Side-chain substitutions in a minibinder against a DUF4258 protein

The starting design was a 70-residue minibinder that laid its second and third helices against the target, a DUF4258 domain-containing protein from Planctomycetia. Nothing was measured in a lab, so every structure and outcome here is a computer prediction.

Target sequence: MTRLPRYNFRTIPSQDVVGGMVTLFQKIRHSVIRNEYLIGFHAAERLEQRGIMEWQAVEGLIGGSLLEERPDARPNALVEVLQVLPDGTEFKAVWAYLKKSETAKLVTVHFFDGCSPWH

Starting binder sequence: MDKFTQEKVDKIREMLKKFPNDPEAIKIYNEFLAHVKKIQAMGLSKEEYEEAIENLHNDYATFFEYLAGD

Binder helix 2 faced a helical stretch of the target carrying F41, H42, E45 and R46. Helix 3 ran from target F41 across the strand residues V107, T108 and V94, bringing the binder's tail near target R70 and E80. Below, residues belong to the binder unless marked as the target's.

Trial 1 made L56W, at a helix 3 leucine resting against target F41. It ranked lower than the start. The binder could no longer be placed reliably, perhaps because an indole was too bulky beside that ring.

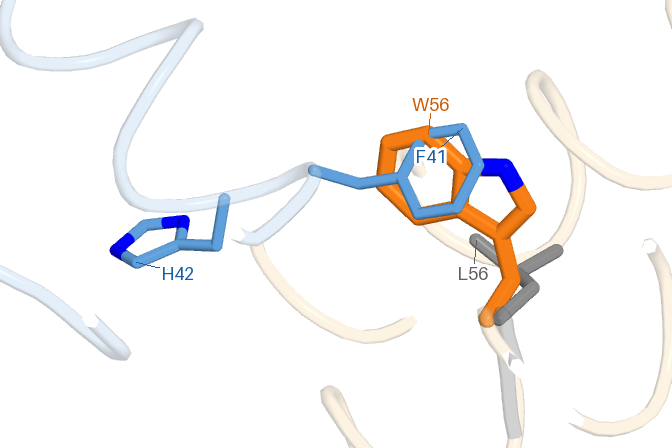
L56W laid onto the earlier pose near target F41 and H42, with the old side chain gray, the new one orange and target residues blue. In every panel, a dashed line is a polar contact in that particular model; the description keeps to bonds found in a majority of the models.

Trial 2 tested Y66R. This helix 3 tyrosine lay against target E80, V94, T108 and H110 and hydrogen-bonded to target K92 and H110. The predicted effect was negative. No dependable pose emerged, suggesting that a flexible cation could not replace the ring.

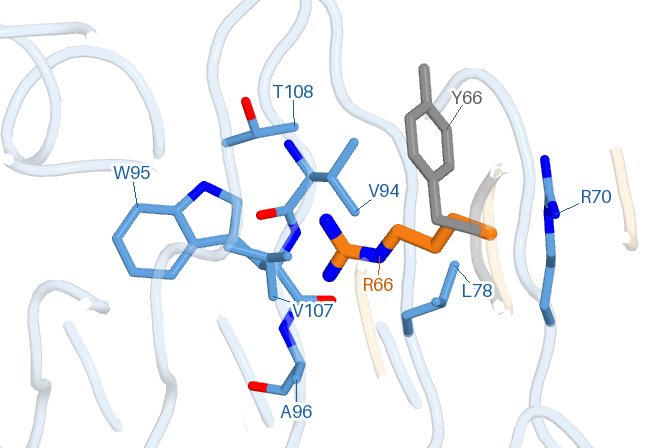
Y66R laid onto the earlier pose, with target L78, V94 and T108.

Trial 3, D70Q, changed the terminal aspartate, which formed a salt bridge with target R70 but sat near the like-charged target E80. It outperformed the start in silico by a wide margin and became the best design so far. Glutamine only grazed target R70, E80 and K92, so relief of repulsion probably outweighed the lost salt bridge.

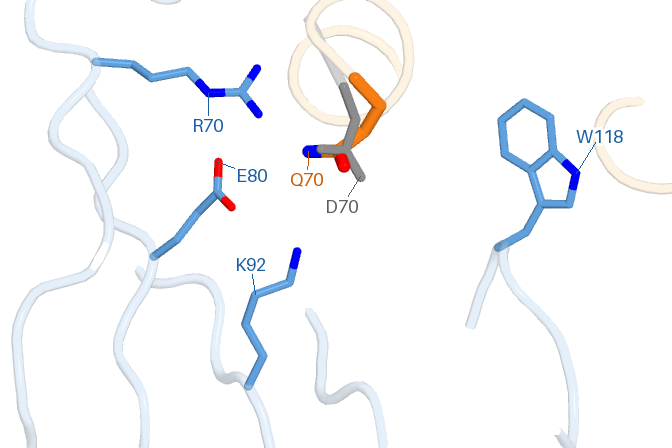
D70Q beside target R70, E80 and K92.

In trial 4, N58W replaced a helix 3 asparagine hydrogen-bonded to target N76 and K105. It ranked lower than the D70Q design. Tryptophan leaned on target P75 instead, apparently a poor trade, and contacts farther along the helix shifted.

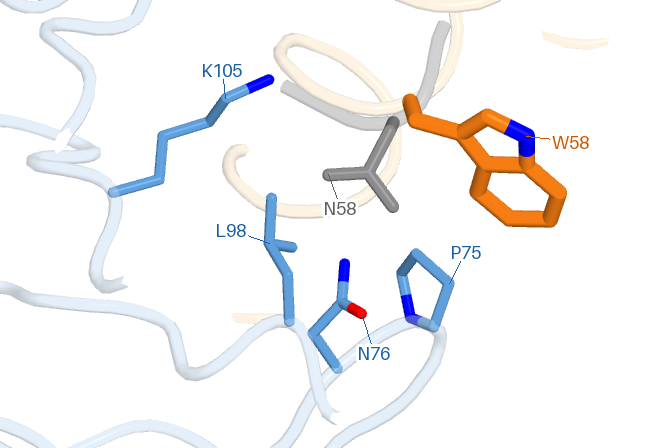
N58W with target P75, N76 and K105.

Trial 5 put Y66T at the tyrosine covering target E80, V94 and T108 and bonding to target K92. It was predicted to be strongly deleterious. The binder's placement became uncertain, plausibly because threonine was too short to span that surface.

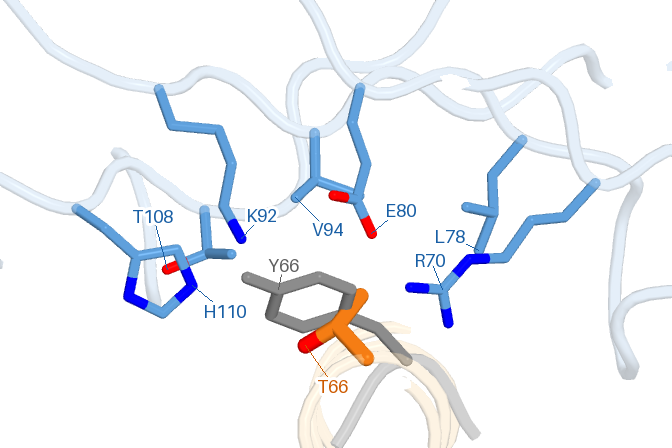
Y66T with target E80, K92, V94 and T108.

Trial 6 made A52L, at a helix 3 alanine with no consistent target contact. The predicted effect was positive, and the substitution was carried forward with D70Q. Leucine reached target F41, likely adding hydrophobic burial around a ring that L56 already touched.

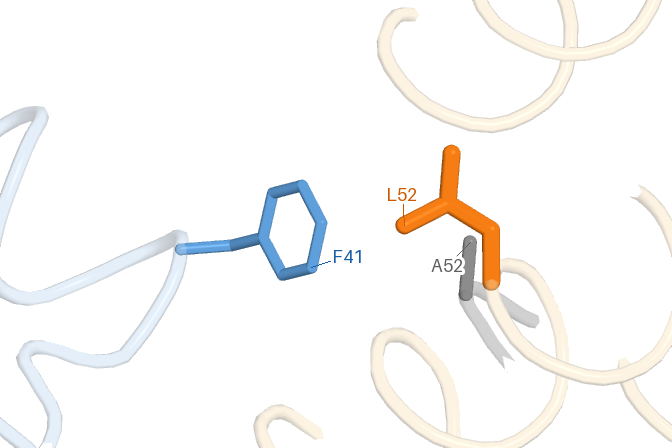
A52L beside target F41.

Trial 7 tested E31S in helix 2, where the glutamate hydrogen-bonded to target H42 and lay against target E45 despite their shared charge. It ranked far lower than the best design so far. The model gave no trustworthy pose, so glutamate's reach and hydrogen bonding may have mattered more than the repulsion.

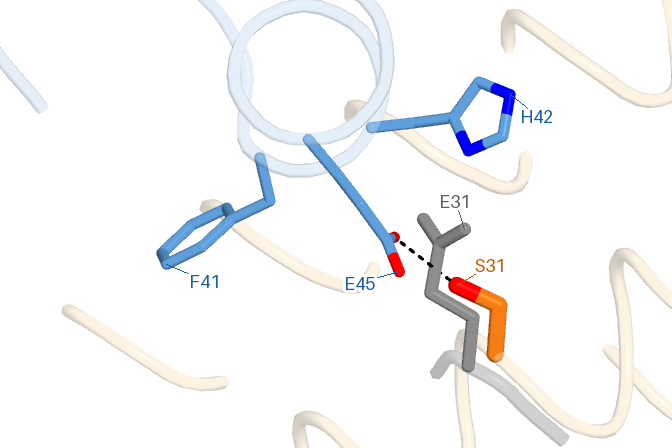
E31S with target F41, H42 and E45.

Trial 8 repeated Y66T, now with L52 present, again removing the ring from target E80, V94 and T108. It underperformed heavily in silico. The binder sat differently and threonine made no lasting contact, supporting the idea that tyrosine anchored this end.

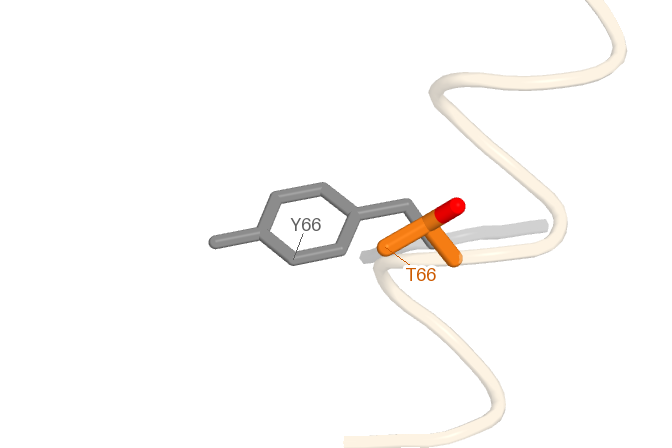
Y66T with the old binder laid onto the new pose and no target residue close enough to draw.

Trial 9, A61L, enlarged a helix 3 alanine that touched target P75. The predicted effect was strongly negative. Leucine found no steady partner, N58 lost its hydrogen bonds to target N76 and K105, and T62 lost its bond to target N76. The extra bulk may have disturbed the fit against that loop.

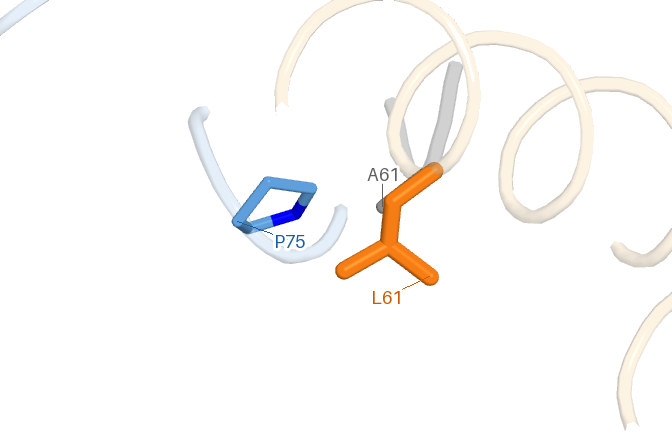
A61L beside target P75.

Trial 10 made D59V. This helix 3 aspartate sat against target G40, accepted a hydrogen bond from the target F41 backbone and formed a salt bridge with target K105. The variant ranked far lower. Its pose was unresolved, probably because valine could supply neither polar interaction.

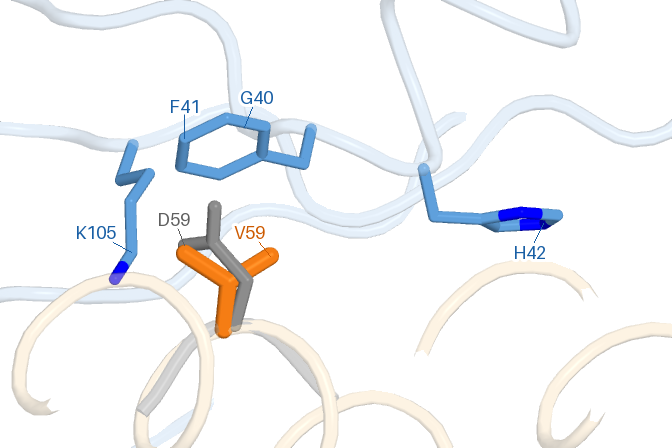
D59V laid onto the earlier pose, with target G40, F41 and K105.

In trial 11, G69Q added a side chain at the end of helix 3, where glycine only brushed target R70. It was predicted to be strongly deleterious. Glutamine skimmed target R70 and A73, while N58 lost its hydrogen bonds and A61 left target P75. Y66 gained contacts, however, so the cause was unclear.

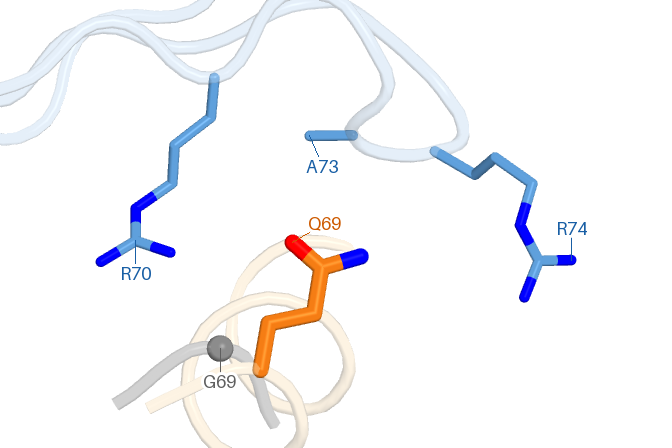
G69Q with target R70, A73 and R74.

Trial 12 tried G69W at the same glycine beside target R70. This ranked far below the best design so far. Tryptophan spread over target E68, R70, L78 and E80, while Y66 lost a backbone hydrogen bond with target R70 and gained a bond to target E80. Covering charged groups may have cost more than the packing returned.

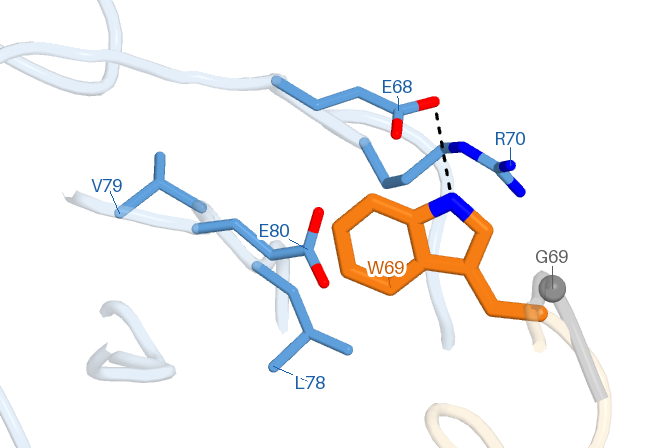
G69W with target E68, R70, L78 and E80.

Trial 13 made Q70M, at a glutamine that by then hydrogen-bonded to target E80 and K92. The predicted effect was large and negative. Methionine settled against target W118 instead, and I28 lost contact with target H42. Removing the original charge was apparently not enough, and the position also needed a polar group.

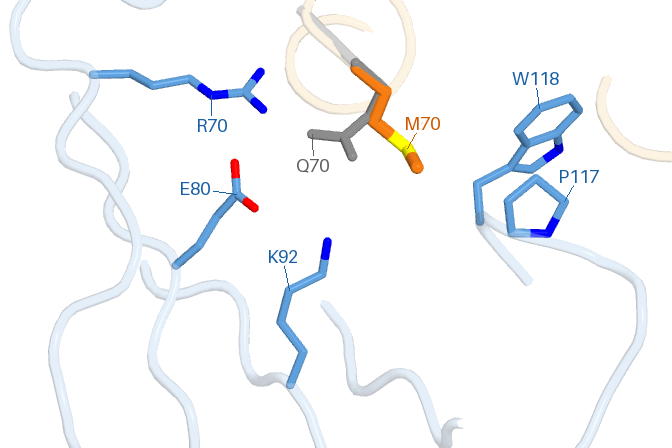
Q70M with target E80, K92 and W118.

Trial 14, I28S, replaced a helix 2 isoleucine lying against target H42. It ranked far higher and was kept alongside A52L+D70Q. Serine hydrogen-bonded to target H42 and R46, E31 exchanged its bond to target H42 for a salt bridge with target R46, and K27 bonded to target Q49. A small hydroxyl likely suited this polar patch better, even though N58 lost its hydrogen bonds.

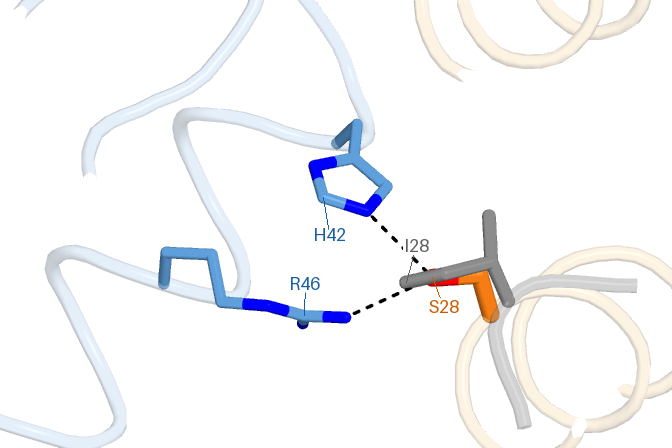
I28S with target H42 and R46.

Trial 15 tested D59W, at the aspartate holding the target F41 backbone and target K105. It underperformed sharply in silico. As with valine, no convincing pose was found, which pointed again to the missing carboxylate.

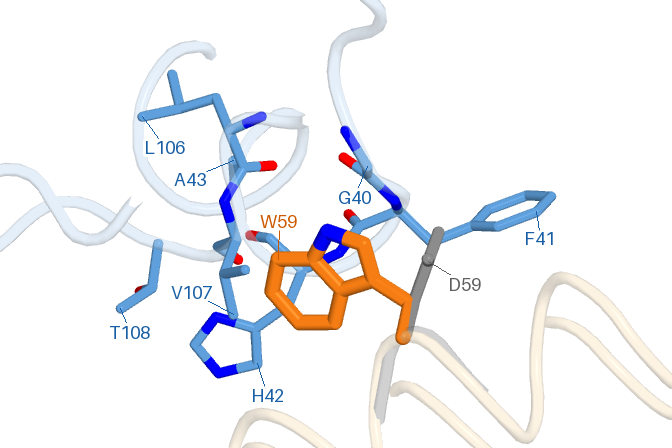
D59W laid onto the earlier pose, with target G40, F41, H42 and V107.

In trial 16, E31R reversed the charge of a glutamate now touching target E45, R46 and Q49. It was predicted to be highly deleterious. The binder adopted another pose, with arginine against target A44 and paired with target E48. Repulsion from target R46 may have contributed, though the serine result suggested that losing glutamate was costly in itself.

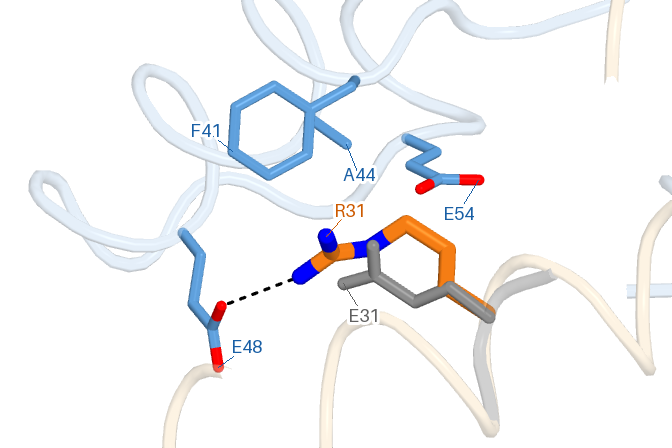
E31R with the old binder laid onto the new pose, near target F41, A44 and E48.

Trial 17 made G69E, where glycine now had a backbone hydrogen bond with target R70. It was predicted to be neutral and was not kept. Glutamate made only glancing contact with target R70 and A73, while Y66 gained a bond to target E80 and left target T108. The contacts did not explain why it was tolerated when glutamine, on an earlier background, was not.

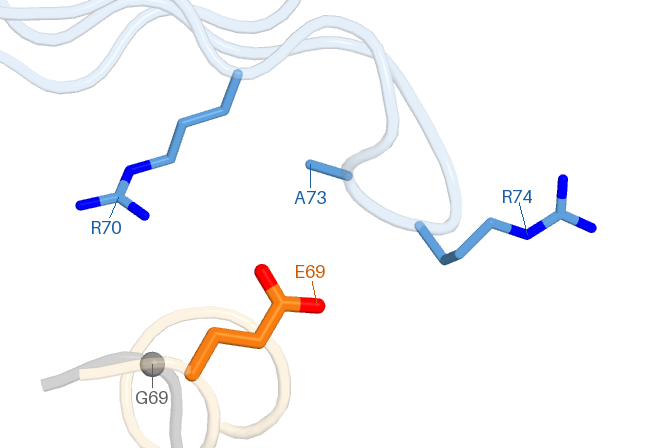
G69E with target R70, A73 and R74.

The best design overall was I28S+A52L+D70Q, which ranked far higher than the start and had a confidently predicted interface.

Final binder sequence: MDKFTQEKVDKIREMLKKFPNDPEAIKSYNEFLAHVKKIQAMGLSKEEYEELIENLHNDYATFFEYLAGQ

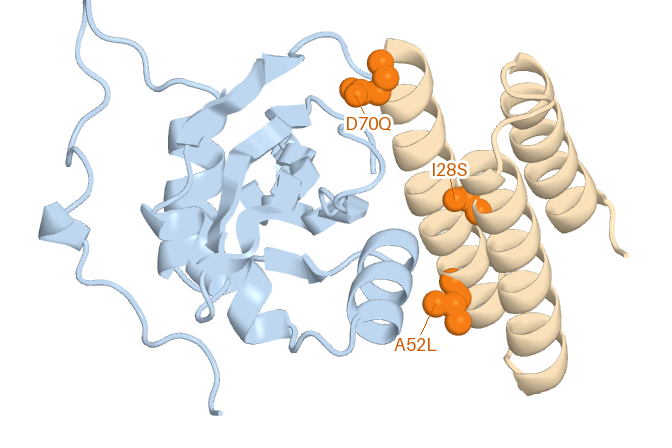
The final complex, with the target pale blue, the binder pale orange and the side chains of I28S+A52L+D70Q as orange spheres.

The predictions favored a binder that surrounded target F41 with hydrophobic and ring side chains, namely L52, L56, Y60 and H35, while T62 and F63 covered target V107 and T108. Two helix 3 residues looked like anchors: an aspartate at 59 for the target F41 backbone and target K105, and a tyrosine at 66 lying across the strands and bonding to target K92. The polar patch around target H42, R46 and Q49 favored a small hydroxyl at 28 and glutamate at 31, with E24 also pairing with target R46. Near target E80, position 70 did best with a neutral amide.

The predictions argued against replacing E31, D59 or Y66, against an acid or a greasy side chain at 70, and against bulky residues at 56, 58 and 61. Nothing tried at 69 improved on glycine.